Editing a nanobody against the Lon N-terminal domain

The target is the Lon N-terminal domain of Lon protease 2 from Herpetosiphon aurantiacus.

Target sequence: LPVLPLINTVLFPTMVTPLFVARELSMAAIEAAMSADRQIVAVAQRAIEIEEHDTSQLYQVGVIAHIERVLKLPDGTTSVLVQGQQRVQIVDWLATEPYINAQVQIIEPDHESSLAIEAMMRGVLASYEKVVKLSRTMPDDAYVAALNLEDASALADLIASTLPLDIVRRQQLLELFEVEERLRRLSVVLSQEI

Starting nanobody, numbered sequentially like the target: EVQLVESGGGLVQAGGSLRLSCAASGFIFSIFQMGWYRQAPGKQRVVVASINQNGSTEYANSVKGRFTISRDNAKNTVYLQMNSLKPEDTAVYYCARQPDTSPKPIGSWGQGTQVTVSS

Predicted complex (target, then binder):
């Protein structure tokens, strides 16, 4: 699958966002995806600036995303509307030209529900409400969106995607495949964001 | 028309502090990552700090722990707090919009603001 490296951003499953794309390597990956099934793998970079083809400076867990729309802008950048679908593990780097191409393994989400998970969801939601209100920068509808989610994995990922975490902490949340562990980590993170 | 106006530079002694501001207009500020860049005499322009739409930050290794990037979406403004300044930080500083896939900026550069650190 074509790979789209991201700076200072971690894409999560269910996340819908425009991405602004400007370099030739990334444009080639998008064109390859659009010519096939509109599937692309978003992977965060370990640093702001890396050598363009150096896959050792990319994280090994990313998200397969569907490209909903591509809009070319007058300034030479491209806006790409993507929807995150599933976590993937990079198995092998197949090529770095004309775009980064990788073999991936899809990580199936654990949708298990339990009384413990439901209790953790309520606790995380309560903490999230406080953080949203204290933030002044997050709209109140972020909390409303979280309230409407019944799936624990989707709730955890919505919260992880909206918090102003550094990339390392955000990537760590993506790499927690078990929903209970992800919720537990979010409880800690939210208490620290008072 | 996209406009980026940097300010707050000046002459400061080593160990001192400065706070840079970047006033932005002509685009929807809140949907872009923003970056601070610097160009030392005879050198290429390089990224020093990045802040994404959610307020998450990243820094070049040479400024980690000394510089802090922040943004105020209500004022369409990006800031760079520079502490413990060194002569090596002497440069013209620029702000710009960043794509999500590269620190290479979108659009034209502003005039920048000069920072000079004396020993």
């Amino acid at each position: 699958l074509p790979v789209l490296p991201l700076i200072n951003t971690v894409l999560f499953p269910t996340m819908v966002t425009p991405l602004f794309v400007a370099r030739e390597l990334s444009m080639a990956a998008i064109e390859a995806a659009m010519s096939a099934d509109r599937q692309i793998v978003a992977v965060a970079q370990r640093a702001i600036e890396i050598e363009e083809h150096d896959t050792s400076q990319l994280y090994q867990v990313g998200v397969i995303a569907h490209i909903e729309r591509v809009l070319k802008l007058p300034d030479g950048t491209t806006s790409v509307l993507v929807q995150g679908q599933q976590r993937v593990q990079i198995v092998d780097w197949l090529a770095t030209e004309p775009y980064i191409n990788a073999q991936v393994q899809i990580i199936e989400p654990d949708h298990e529900s339990s009384l413990a998970i439901e209790a953790m969801m309520r606790g995380v939601l309560a903490s999230y409400e406080k953080v949203v209100k204290l933030s002044r920068t997050m709209p109140d509808d972020a909390y409303v969106a979280a309230l409407n989610l019944e799936d624990a994995s989707a709730l955890a990922d919505l919260i992880a995607s909206t918090l102003p975490l550094d990339i390392v902490r955000r990537q760590q949340l993506l790499e927690l495949f078990e929903v209970e562990e992800r919720l537990r980590r979010l409880s800690v993170v939210l208490s620290q964001e008072i | 028309e996209v406009q980026l106006v940097e300010s707050g530079g000046g002459l400061v002694q080593a160990g001192g502090s400065l706070r840079l501001s970047c006033a932005a207009s002509g685009f929807i500020f809140s949907i872009f990552q923003m970056g601070w860049y610097r160009q030392a005499p005879g050198k290429q322009r390089v990224v020093v700090a990045s802040i994404n739409q959610n307020g998450s930050t990243e820094y070049a290794n040479s400024v980690k722990g000394r510089f802090t990037i922040s943004r105020d979406n209500a004022k369409n403004t990006v800031y760079l707090q520079m502490n413990s300044l060194k002569p090596e930080d002497t440069a013209v500083y620029y702000c710009a919009r960043q794509p999500d896939t590269s620190p290479k900026p979108i659009g034209s550069w502003g005039q920048g603001t000069q920072v000079t650190v004396s020993s």

All structures and outcomes here come from computation, and none was measured in an experiment.

Q: What does F32->M + D100->Y, in CDR1 and CDR3, do to the starting binder?

A: It brings a large predicted loss. Originally, binder F32 rests against target F20, while binder D100 pairs its backbone with target I7 and F20 and hydrogen-bonds to the F20 backbone through its side chain. The variant cannot be placed reliably, so contacts cannot explain the loss.

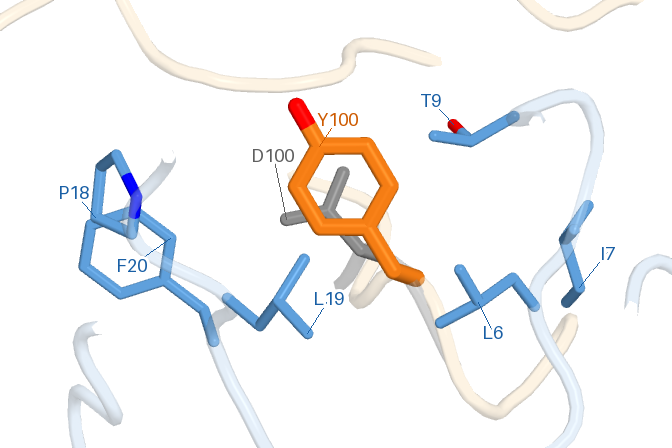
D100->Y, old side chain gray and new orange, with target I7, L19 and F20 in blue. These views use one predicted model apiece and draw its polar contacts as dashes; the text counts only contacts that most of the models share.

Q: How does Q53->N + D100->H, in CDR2 and CDR3, compare with the start?

A: It outperforms the start in silico and becomes the template, the best design so far and the basis for further edits. Binder H100 keeps the aspartate's hydrogen bonds and its contact with target L19, and adds packing against target T9 and F20. Binder N53 only grazes the target, so histidine is the likelier contributor, though this step does not isolate it.

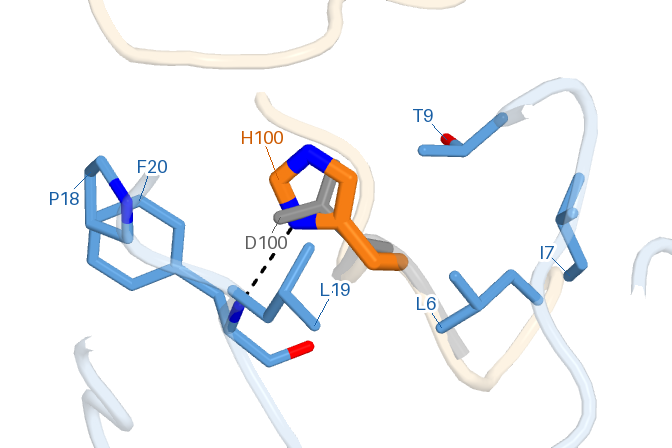
D100->H with target I7, T9, L19 and F20.

Q: What follows from F32->I in CDR1?

A: The edit is predicted to be neutral, and the template stays. Isoleucine lies against target F20 as phenylalanine does, suggesting that this hydrophobic contact needs no aromatic ring on the binder.

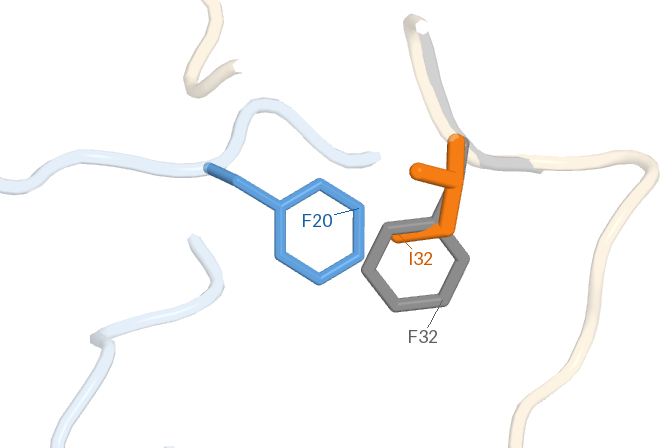
F32->I beside target F20.

Q: How does S56->I + P99->F, in CDR2 and CDR3, fare?

A: The modelled interaction gets much weaker, and the pair is dropped. Binder S56's side-chain hydrogen bonds to target N8 and L165 give way to broader packing. Binder F99 extends proline's contact with target A22 to F20, V21 and T77. More contact need not mean a better fit.

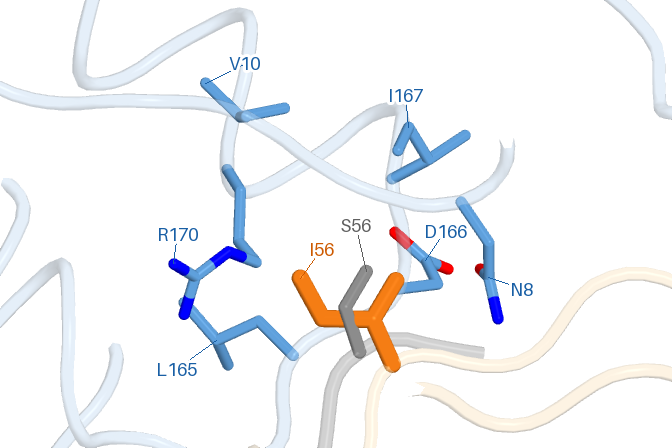
S56->I with target N8, L165, I167 and R170.

Q: What about F32->V + H100->M, in CDR1 and CDR3?

A: This step is computed to be strongly unfavorable and is discarded. Binder V32 still meets target F20. Binder M100 keeps the backbone pairing but loses histidine's packing and side-chain hydrogen bond with target F20, a plausible but unisolated cause.

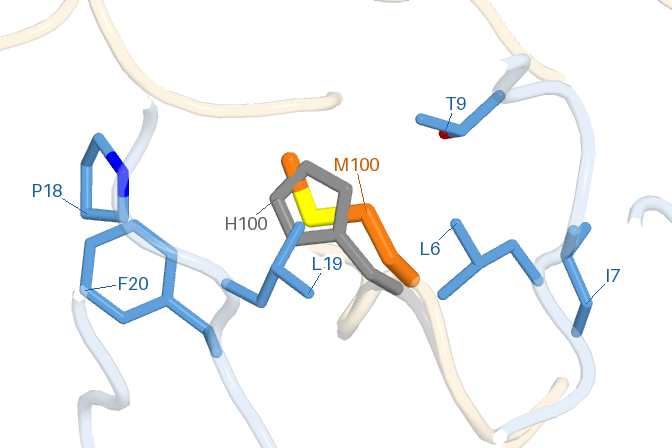
H100->M with target I7, T9, L19 and F20.

Q: What does H100->F in CDR3 do alone?

A: It is predicted to be highly deleterious, so H100 stays. No dependable arrangement of the complex emerges. Phenylalanine lacks histidine's hydrogen-bonding nitrogens, which suggests that a ring alone is insufficient beside the target F20 backbone.

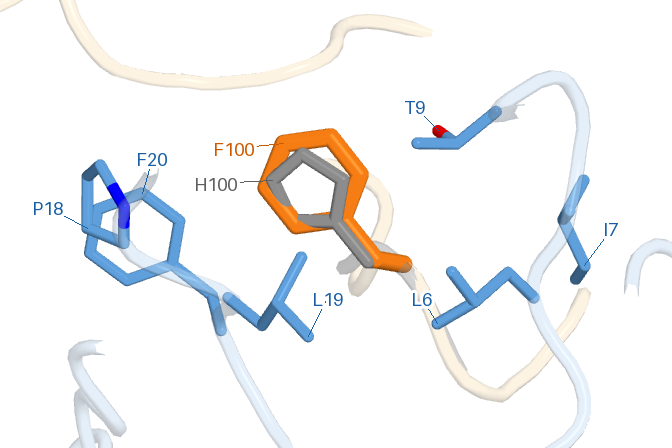
H100->F with target I7, T9, L19 and F20.

Q: How does S50->Q + R97->Y, in CDR2 and CDR3, turn out?

A: It underperforms by a wide margin in silico and is not kept. Binder Q50 retains a side-chain hydrogen bond to target N8 but loses serine's backbone one. Binder Y97 gives up arginine's faint contact with target D75. Either edit could be responsible.

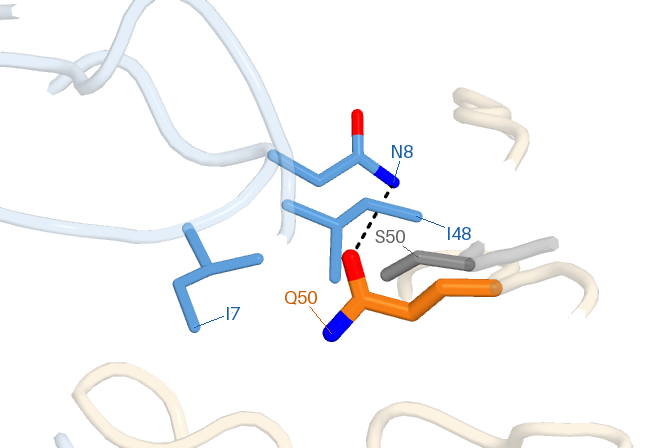
S50->Q with target I7, N8 and I48.

Q: What is the effect of N54->L in CDR2?

A: The modelled interaction is essentially unchanged, and the template stands. A hydrogen bond to the target S161 backbone is exchanged for packing against target T162, apparently an even trade.

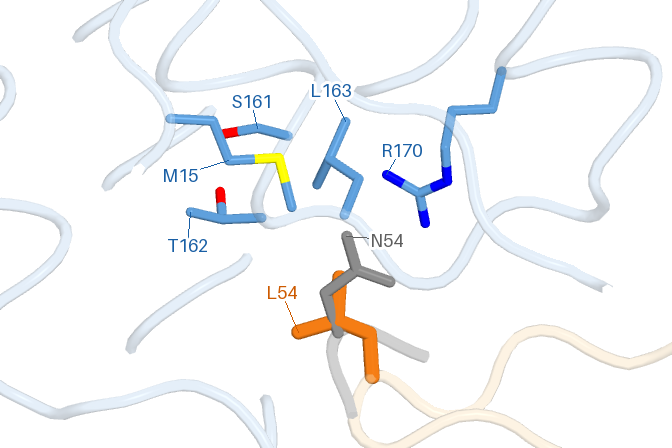
N54->L near target S161 and T162.

Q: Where does E58->Q + Q98->I, in CDR2 and CDR3, lead?

A: It gives a predicted gain, and both edits enter the template. Binder Q58 keeps glutamate's contacts and adds a hydrogen bond to the target Q45 backbone, perhaps because an amide can donate where a carboxylate cannot. Binder residue 98 only brushes the target before and after, but its share cannot be separated.

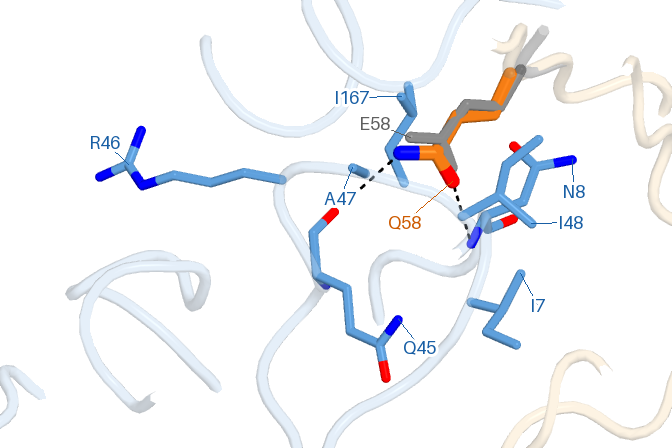
E58->Q with target N8, Q45, I48 and I167.

Q: What happens with S56->G in CDR2?

A: The edit is computed to be favorable and joins the template. Serine's side-chain hydrogen bonds to target N8 vanish, while the backbone bond remains. Binder N54 and T57 gain backbone hydrogen bonds to target T137 and R170, respectively. Glycine's small size and flexibility may let the loop settle better.

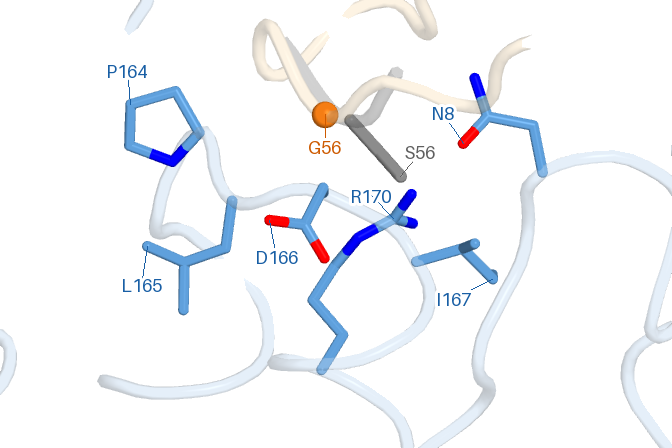
S56->G with target N8, L165 and R170.

Q: How does P99->F in CDR3 do on its own?

A: The modelled interaction gets weaker, so proline stays. Binder P99 already touches target F20 and A22, and phenylalanine adds target V21 and T77. These added contacts do not explain the loss; proline's rigidity may help position neighboring H100.

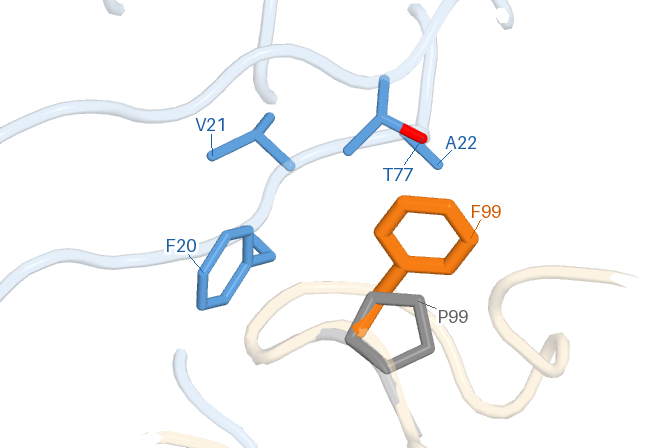
P99->F with target F20, V21, A22 and T77.

Q: What does N54->W in CDR2 change?

A: It is predicted to be neutral and is not adopted. Tryptophan lies against target P139 and T162 but forfeits asparagine's hydrogen bonds to target T137 and S161. As with leucine, packing seems to compensate.

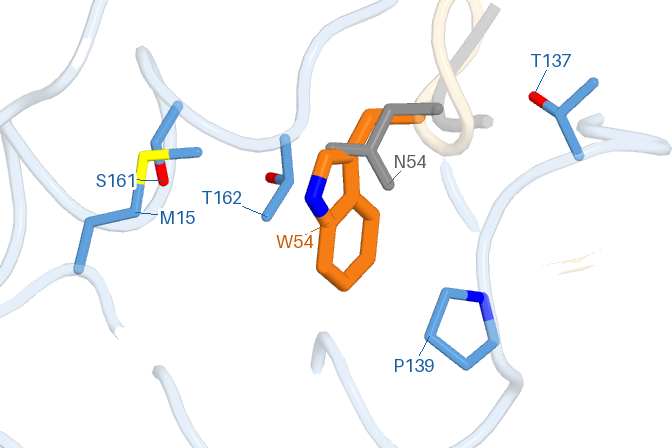
N54->W with target T137, P139, S161 and T162.

Q: What comes of Q58->G + S102->W, in CDR2 and CDR3?

A: A large predicted loss leaves the template as it is. Glycine gives up binder Q58's hydrogen bonds to target N8 and Q45 and most of its packing. Binder W102 leans on target R23, which serine only skims. Losing glutamine's contacts is the likelier cause, though untested alone.

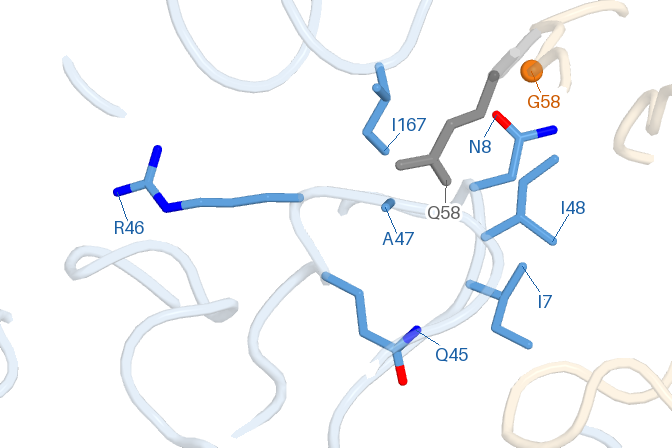
Q58->G with target N8, Q45, I48 and I167.

Q: How does the template respond to Q33->V + P103->G, in CDR1 and CDR3?

A: The pair is computed to be very unfavorable and is set aside. Valine cannot make binder Q33's side-chain hydrogen bond to the target I7 backbone, and glycine loses binder P103's packing against target I7 and E49. Both losses may matter.

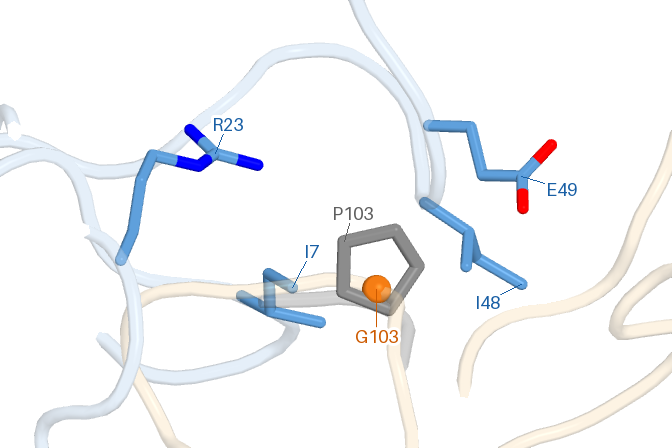
P103->G with target I7, R23 and E49.

Q: What about G56->H + S102->Y, in CDR2 and CDR3?

A: It falls far short of the template in silico and is dropped. Binder H56 adds hydrogen bonds to target L163 and R170, and binder Y102 meets target R23 more fully than serine. However, binder Q33 and framework V47 lose their hydrogen bonds to target I7 and E49, respectively. The added bulk may shift the binder.

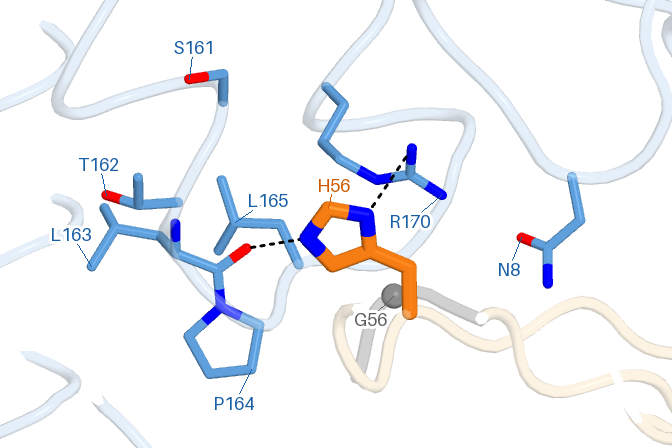
G56->H with target N8, L163, P164 and R170.

Q: What results from S50->N + G55->L, both in CDR2?

A: The step is predicted to be strongly deleterious and is not kept. Binder N50 preserves serine's hydrogen bonds to target N8. Binder L55 presses against target T137 and P164, which glycine hardly reaches, while binder N54 loses its contacts with target T137, S161 and T162. Crowding is plausible, but neither edit is isolated.

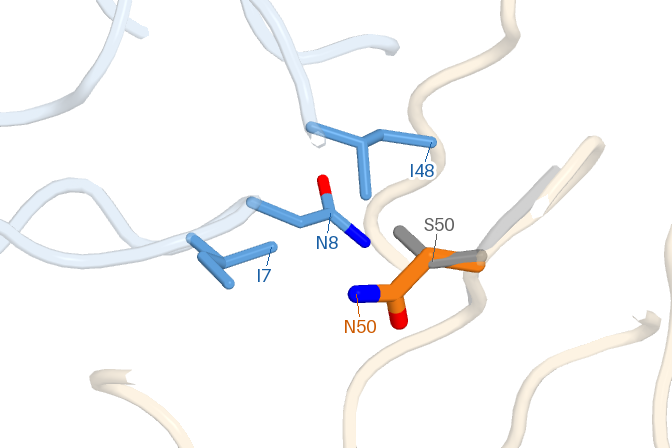
S50->N with target I7, N8 and I48.

The best design carries Q53->N + S56->G + E58->Q + Q98->I + D100->H, a large predicted gain over the start, with a confidently modelled interface.

Final sequence: EVQLVESGGGLVQAGGSLRLSCAASGFIFSIFQMGWYRQAPGKQRVVVASINNNGGTQYANSVKGRFTISRDNAKNTVYLQMNSLKPEDTAVYYCARIPHTSPKPIGSWGQGTQVTVSS

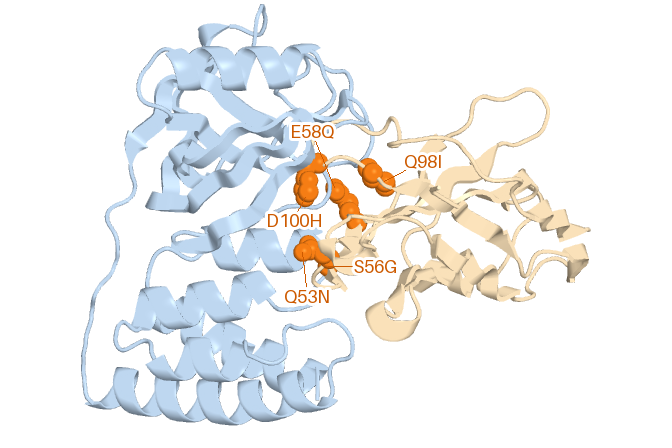
The final complex, with the target pale blue, the binder pale orange and side chains that differ from the start as orange spheres.

The predictions favor a binder whose CDR3 pairs its backbone with target I7 and F20. Binder position 100 does best with histidine, which both packs and hydrogen-bonds, preceded by proline at 99. In CDR2, which gathers around target N8, they favor glycine at 56 and, on the evidence of paired edits, glutamine at 58 and small residues at 50 and 55. The polar side chain of binder Q33 and the ring of P103 also appear worth keeping against target I7. Binder position 32 accepts hydrophobic phenylalanine or isoleucine, and 54 tolerates either hydrogen bonding or packing.

The predictions disfavor phenylalanine at binder 99 or 100. Less certainly, they argue against tyrosine or methionine at 100, bulk at 55 or 56, and stripping the side chain from 58 or 103. Overall, they favor preserving the hydrogen bonds along the target's backbone over adding large side chains for extra contact.